Tuning a nanobody against a DUF4242 domain

The target is a DUF4242 domain-containing protein from Dethiobacter alkaliphilus: MPLFLIKRNFGKITDEQLGSKASTSKKVCSAMPGVTWVRSYLSLENDEKVTYCIYEAPDADTVAKQAKDAGLPADEVIPLEAEIDPDTVQ

The starting binder is a nanobody of 116 residues: QVQLQESGGGLVQAGGSLRLSCAASGNTSSILVLGWYRQAPGKEREFVAGIVRSSTRYADSVKGRFTISRDNAKNTVYLQMNSLKPEDTAVYYCAAVTEESDDPYWGQGTQVTVSS

Co-folded model of the target and the binder:
């Protein structure tokens, strides 16, 4: 199943507000198949909370629908072609 | 807390139709996902159809044959099941996923039996 990187700018929300959004996203993703949430990374960019999320999904449209269903931003949706892991590099 | 009551199950011949209903009561404003799962004998419970906000999703095995809908005034979700096949035979459960609980709320289930 293809991987996608989603950039989400939440603005200047609190850590608690971000945690609430993450909890909702987890529940929606677990209850309705079609996408798998792999991992997210939080960055602070100009005091705004920005996440870089890795999802498994059949296509970008499904990722966008998941974001809408979960009430999350999807500012950029980038297909990922391969994973490069230091443990498998010579 | 949320309480769920299913109805509409029964015995039907292959190619037939049934309409399941699930009435939700209690703290219904906290519901994120409302949908249908099914469990056939000796199998794991599987997703059938669900509603998140106004968006719908279906398992591939029922897409084009089943339609989920919601009546917000009645806090009721429906599953219209058309072109039924013997492999659709299962106990059908209504489920609600809420903001405040990690575990879904489940109804008691309704039996659907499709004879060949």
């Amino acid at each position: 199943m293809p991987l996608f990187l989603i950039k989400r700018n939440f603005g200047k929300i609190t850590d608690e507000q971000l945690g609430s959004k993450a909890s909702t996203s987890k529940k929606v993703c677990s209850a309705m198949p079609g996408v798998t949430w792999v991992r997210s990374y939080l960055s602070l960019e100009n005091d705004e909370k920005v996440t870089y999320c890795i999802y498994e999904a059949p296509d970008a449209d499904t990722v966008a629908k998941q974001a809408k269903d979960a009430g999350l931003p999807a500012d950029e949706v980038i297909p990922l072609e391969a994973e490069i892991d230091p443990d498998t590099v010579q | 807390q949320v309480q769920l009551q299913e109805s509409g199950g029964g015995l039907v011949q292959a190619g037939g139709s049934l309409r399941l209903s699930c009435a939700a009561s209690g703290n219904t404003s906290s519901i994120l996902v409302l949908g249908w799962y099914r469990q056939a004998p000796g199998k794991e419970r599987e997703f059938v159809a669900g509603i998140v906000r106004s968006s719908t999703r279906y398992a591939d095995s029922v897409k084009g044959r089943f339609t989920i809908s919601r009546d917000n005034a009645k806090n009721t979700v429906y599953l219209q099941m058309n072109s039924l096949k013997p492999e659709d035979t299962a106990v059908y459960y209504c489920a609600a996923v809420t903001e405040e609980s990690d575990d879904p709320y489940w109804g008691q289930g309704t039996q659907v039996t499709v004879s060949s």

Residues are numbered sequentially along each chain, not by an antibody scheme. Every structure and outcome here is computed, and none is measured in an assay.

The site spans two target helices and a loop. One helix presents T24, K27, V28 and A31, the loop follows with M32 and P33, and the other helix supplies K65, Q66 and D69. The nanobody's CDR1 rests on the first helix, where the CDR3 backbone also hydrogen-bonds to target K27. CDR2 reaches the second helix and the loop, while framework residues Y37 and F47 meet target A31 and P33. Each design is built from, and compared with, the current lead, initially the starting nanobody.

The first design combines S55→G in CDR2 with V97→L in CDR3 and is predicted to bind worse. Originally S55 hydrogen-bonds to target D69 and V97 lies against target K27. Glycine removes a hydroxyl and leucine adds bulk, but the mutant cannot be placed reliably, and the effects cannot be separated.

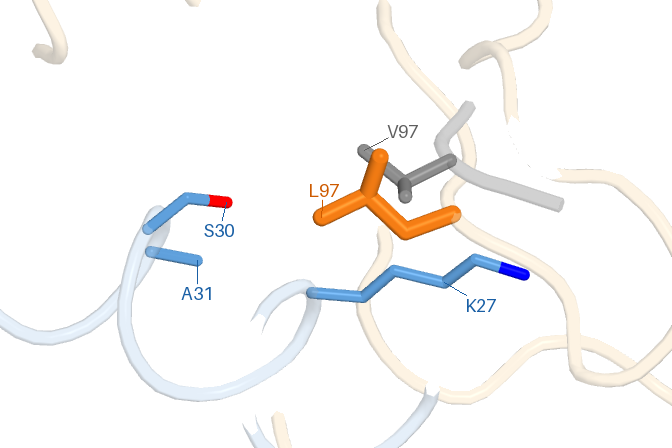
V97→L near target K27, S30 and A31, with the old side chain gray, the new one orange and target residues blue. The close-ups each come from a single predicted structure, whose polar contacts are dashed; the discussion ignores those that don't recur across predictions.

L32→I, in CDR1, is neutral in the calculation. Leucine touches target T24 and K27, whereas its isomer keeps only K27, and binder R57 loses a hydrogen bond to the target M32 backbone. These losses do not register in the outcome, and leucine stays.

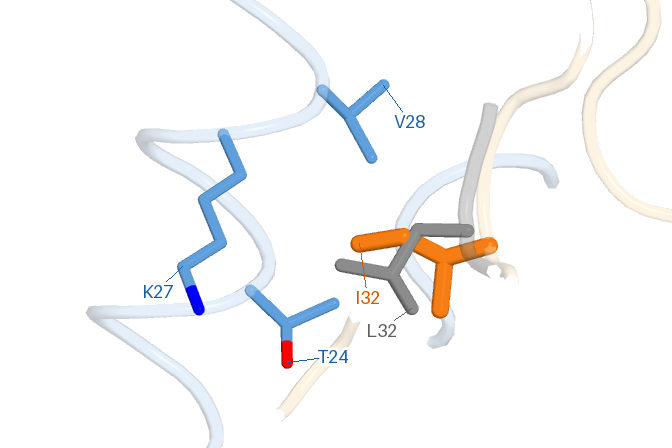
L32→I beside target T24, K27 and V28.

P104→W, in CDR3, is expected to help. Proline has no consistent contact, while tryptophan reaches target S30 and A31, probably covering helix surface that the small ring cannot. Contact with target V28 also passes from binder V33 to L32. This design becomes the current lead.

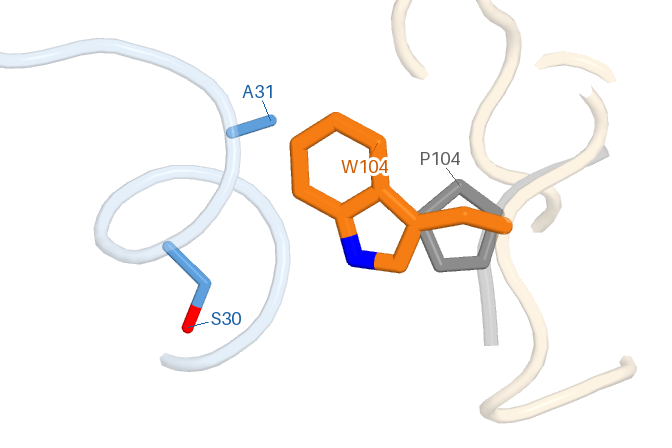
P104→W beside target S30 and A31.

D102→S, also in CDR3, is disfavored by the calculation. The aspartate only grazes target K27, yet without it no dependable pose emerges. Its negative charge may attract the lysine even without close contact.

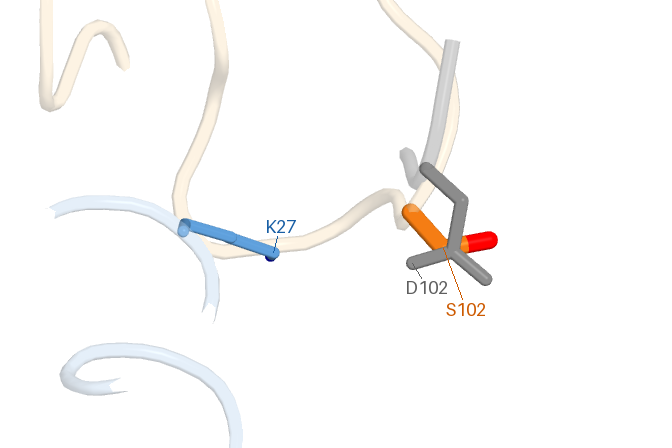
D102→S near target K27.

Pairing V52→L in CDR2 with V97→L is predicted to be advantageous. V52 touches target M32 and D69, and the longer leucine adds V28 and A70, plausibly filling the nonpolar space between the helices. L97 keeps valine's contact with target K27. Binder S54 and S55 gain hydrogen bonds to target D69, although R53 loses its own, Y37 releases target A31 and F47 leaves target M32. Neither leucine can take sole credit, and both enter the current lead.

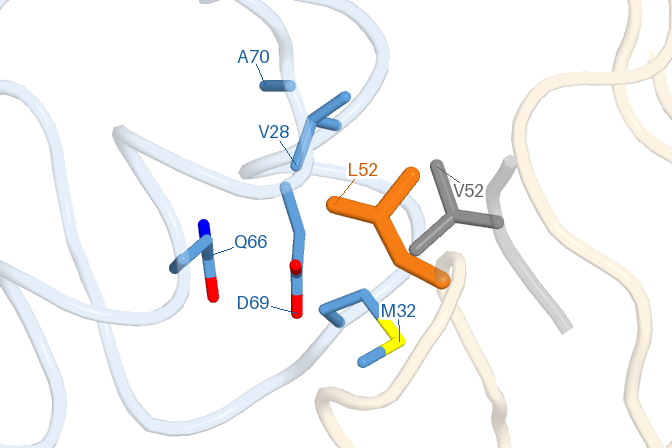
V52→L among target V28, M32, Q66, D69 and A70.

On this background, D102→S is expected to hurt. The aspartate's light touch on target K27 gives way to no stable contact at all, again consistent with a useful charge being removed.

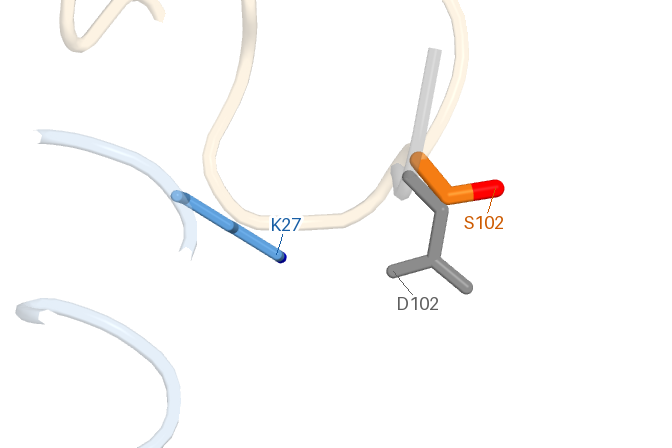
D102→S near target K27.

The CDR2 pair L52→F and S55→K is predicted to bind far worse. In the current lead, L52 nestles among target V28, M32, D69 and A70, and S55 hydrogen-bonds to D69. The mutant has no trustworthy pose. A rigid ring may crowd that space, and lysine, despite a charge that complements D69, may be too long to replace serine.

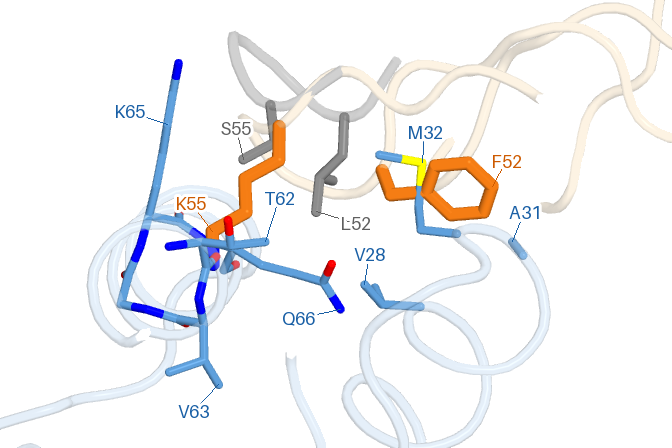
L52→F and S55→K, laid onto the earlier design's pose, with target V28, A31, M32 and T62 through Q66.

T98→Y with E99→D, in CDR3, is strongly disfavored by the calculation. T98 brushes target K27, and the E99 backbone hydrogen-bonds to it. With a bulky ring next to a shortened acid, the complex is no longer modelled with confidence. Either mutation might disturb the loop shape that presents the backbone to the lysine.

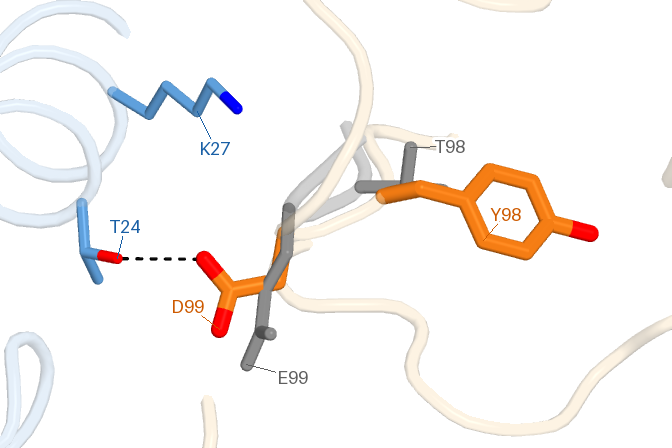
T98→Y and E99→D near target T24 and K27.

S54→T in CDR2 with W104→M in CDR3 is superior by the score. Threonine keeps serine's hydrogen bonds to target D69 and adds a backbone bond to target K65, perhaps because its branched side chain steadies the turn. Methionine touches target A31 more lightly than tryptophan does, and L52 loses target V28. The gain belongs to the pair, which is carried into the current lead.

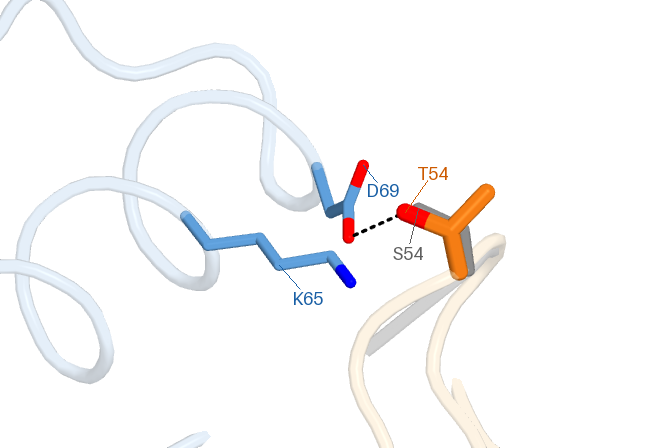
S54→T beside target K65 and D69.

R57→N in CDR2, together with the reversal M104→W, is predicted to be very damaging. Arginine lies along target M32 and P33, hydrogen-bonding to their backbone and to Q66. Asparagine still touches M32 but bonds to the target A31 backbone instead. W104 settles on target K27, away from methionine's place by A31, and L52 loses target A70. The shorter reach at position 57 is a plausible cause, though this design does not isolate it.

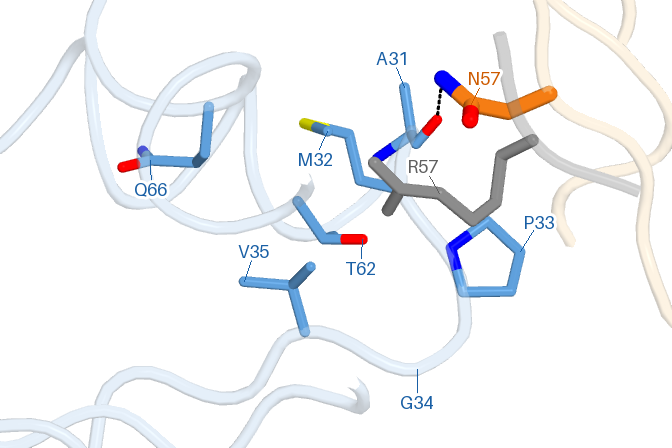
R57→N with target A31 through V35, T62 and Q66.

Applied to the current lead, D102→S is inferior by the score. Aspartate skims target S23 and K27, serine only K27, and binder F47 and M104 actually gain packing. The contacts hardly explain the decline, leaving lost charge as the likelier reason.

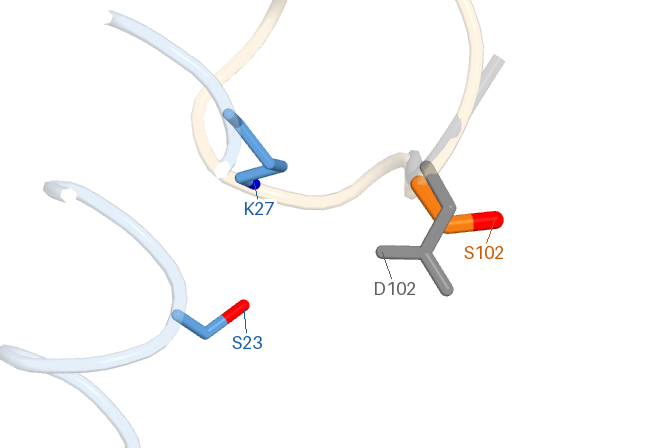
D102→S near target S23 and K27.

G50→L in CDR2 with L97→Y in CDR3 is expected to hurt greatly. G50 sits just within reach of target M32, and L97 now fits against target K27, V28 and A31. The mutant yields no reliable pose. Both mutations add volume where the partners already meet, so crowding at either site is possible.

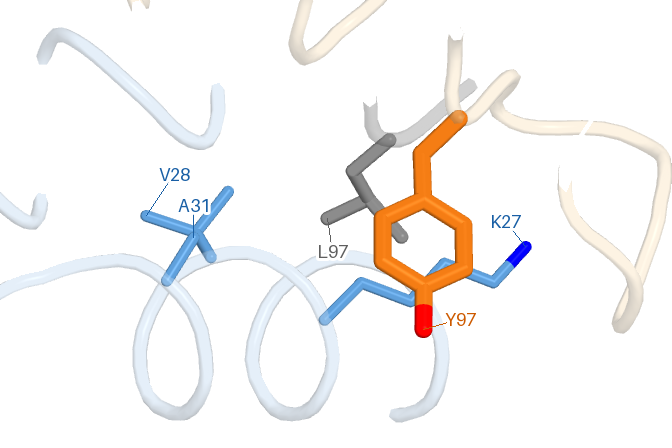
L97→Y near target K27, V28 and A31.

L32→I is now predicted to bind worse. Both isomers make only glancing contact with target T24 and V28, and binder Y37, F47 and M104 gain interactions, so the contacts do not account for the result. A swap that is neutral in one background need not be neutral in another.

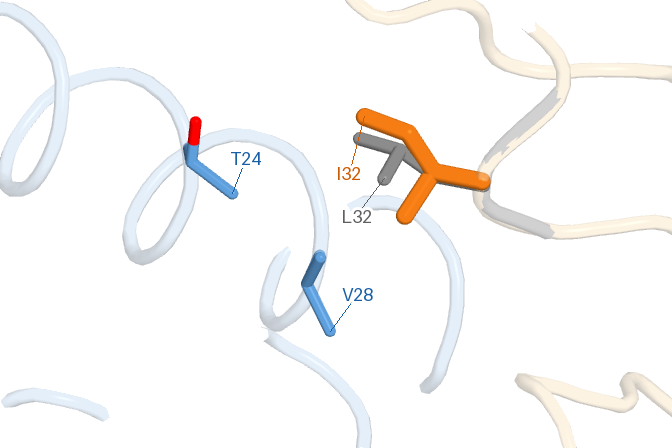
L32→I near target T24 and V28.

R57→N alone is predicted to bind much worse. Asparagine still packs against target M32 and P33, but trades arginine's hydrogen bonds to their backbone and to Q66 for a bond to the target A31 backbone. The nanobody shifts, gaining contacts on the first helix while L52 loses target A70 and T54 loses target K65. Arginine's length appears to tie the target's loop and second helix to CDR2 together.

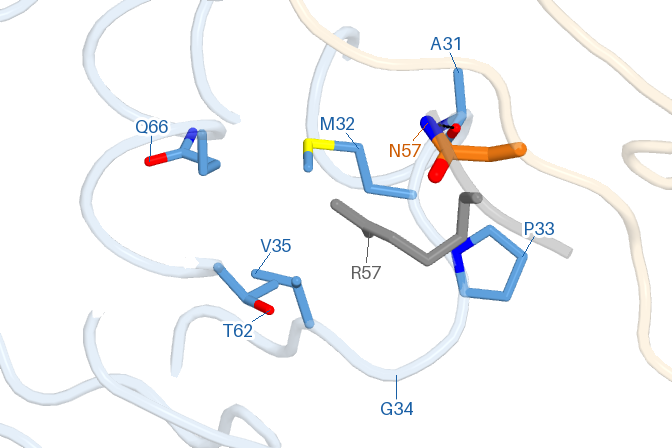
R57→N with target A31 through V35, T62 and Q66.

G50→P is heavily disfavored by the calculation. Glycine lies close to target M32, and with proline no convincing pose is found. Proline adds a ring, restricts the backbone and removes an amide hydrogen, any of which could distort the strand leading into CDR2.

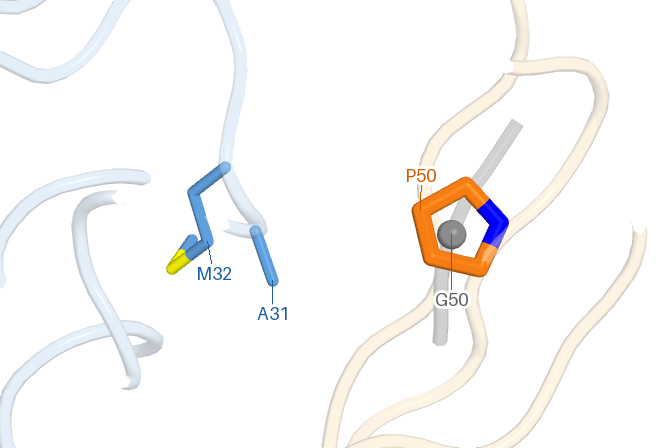
G50→P near target A31 and M32.

R53→E in CDR2 with E99→D in CDR3 is far inferior by the score. Glutamate still touches target D69 but lacks arginine's hydrogen bond to its backbone, and puts one negative charge beside another. D99 keeps the backbone bond to target K27, and D102 gains a salt bridge with that lysine, while L52 and T54 lose target A70 and K65. Repulsion is a reasonable suspect, but E99→D appears in both this and an earlier poorly scoring pair and may contribute.

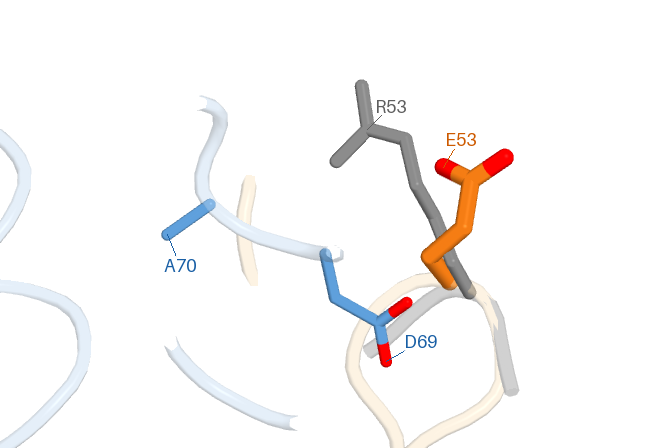
R53→E beside target D69 and A70.

L32→T is predicted to be severely damaging. Leucine only just reaches target T24 and V28, yet the smaller, polar threonine leaves the pose uncertain. Leucine's nonpolar bulk may support CDR1 in a way its target contacts do not reveal.

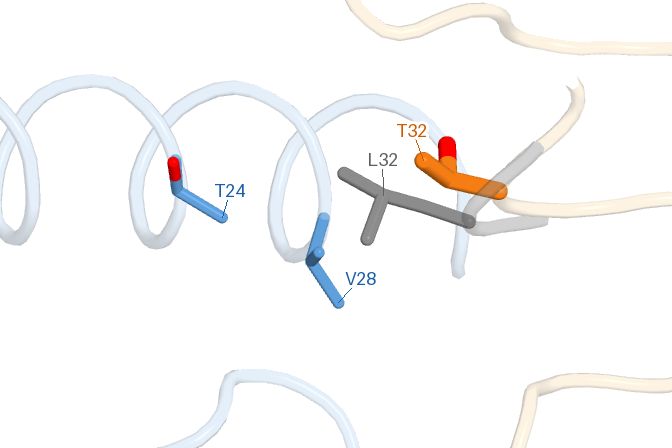
L32→T near target T24 and V28.

Combining L32→I and D102→S is expected to hurt badly. The light contacts of L32 with target T24 and V28, and of D102 with target S23 and K27, give way to a complex that cannot be placed confidently. Each mutation is disfavored alone in this background, and their costs seem to accumulate.

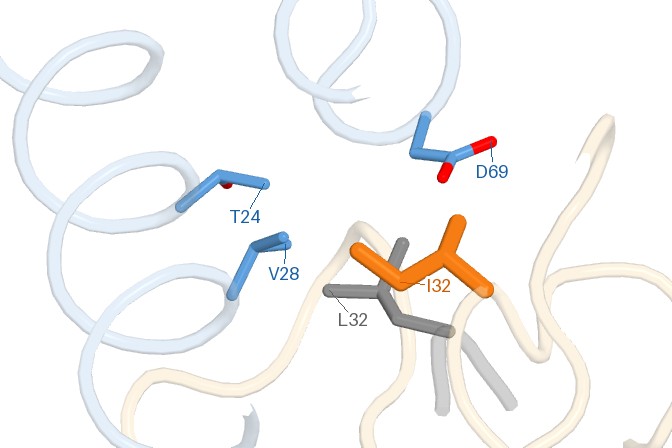
L32→I with target T24, V28 and D69.

R57→N with D102→S is predicted to bind worse. Asparagine again bonds to the target A31 backbone in place of M32, P33 and Q66, and the nanobody shifts, losing target A70 and K65. S102 forms backbone hydrogen bonds to target S23 and K27, which aspartate merely grazes. These may explain why the decline is milder than with R57→N alone, but the current lead stands.

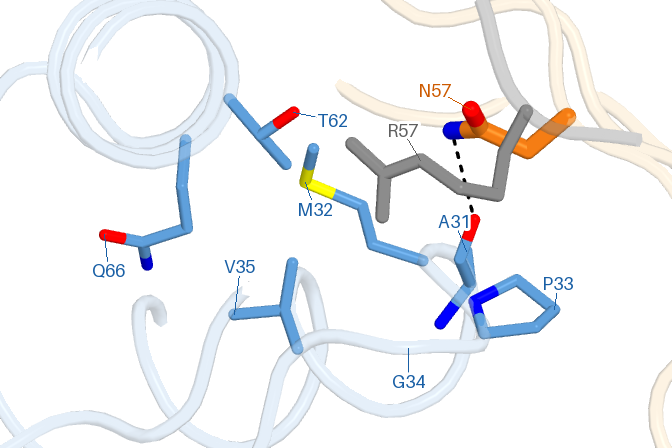
R57→N with target A31 through V35, T62 and Q66.

The best design overall carries V52→L, S54→T, V97→L and P104→M. It is predicted to bind far better than the starting nanobody, with moderate confidence in the modelled interface.

Its sequence is: QVQLQESGGGLVQAGGSLRLSCAASGNTSSILVLGWYRQAPGKEREFVAGILRTSTRYADSVKGRFTISRDNAKNTVYLQMNSLKPEDTAVYYCAALTEESDDMYWGQGTQVTVSS

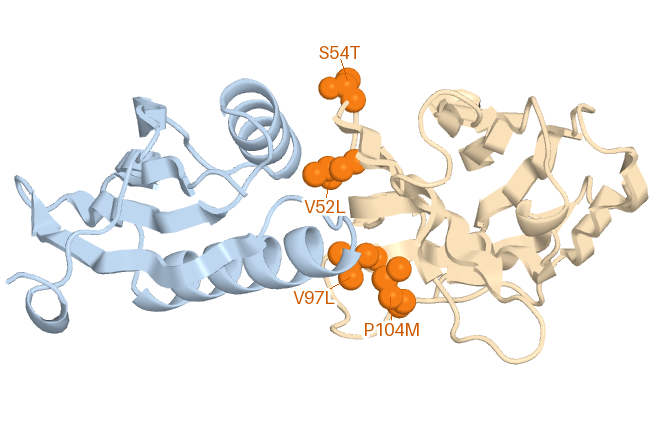
The final complex, with the target pale blue, the binder pale orange and side chains that differ from the start as orange spheres.

Against this target, the predictions favor medium-sized nonpolar side chains on the patch formed by K27, V28, A31, M32 and A70. Binder L52 and L97 fill that role, supported by V33 and by F47 on target P33. Around target D69 they favor the small hydroxyl residues T54 and S55, with arginine at binder position 53. Binder R57 supplies the long hydrogen-bonding side chain that spans target M32, P33 and Q66. Target K27 is best met by the CDR3 backbone at T98, E99 and S101, with the acidic D102 nearby. At binder position 104, tryptophan is favored over proline, and methionine serves in combination with T54.

The predictions argue against shortening R57, removing the charge of D102, or replacing binder G50 or L32, however slight the contacts of those last three appear. Aromatic rings at binder positions 52, 97 and 98, glycine or lysine at 55, glutamate at 53 and aspartate at 99 also warrant caution, although each is disfavored only as part of a pair.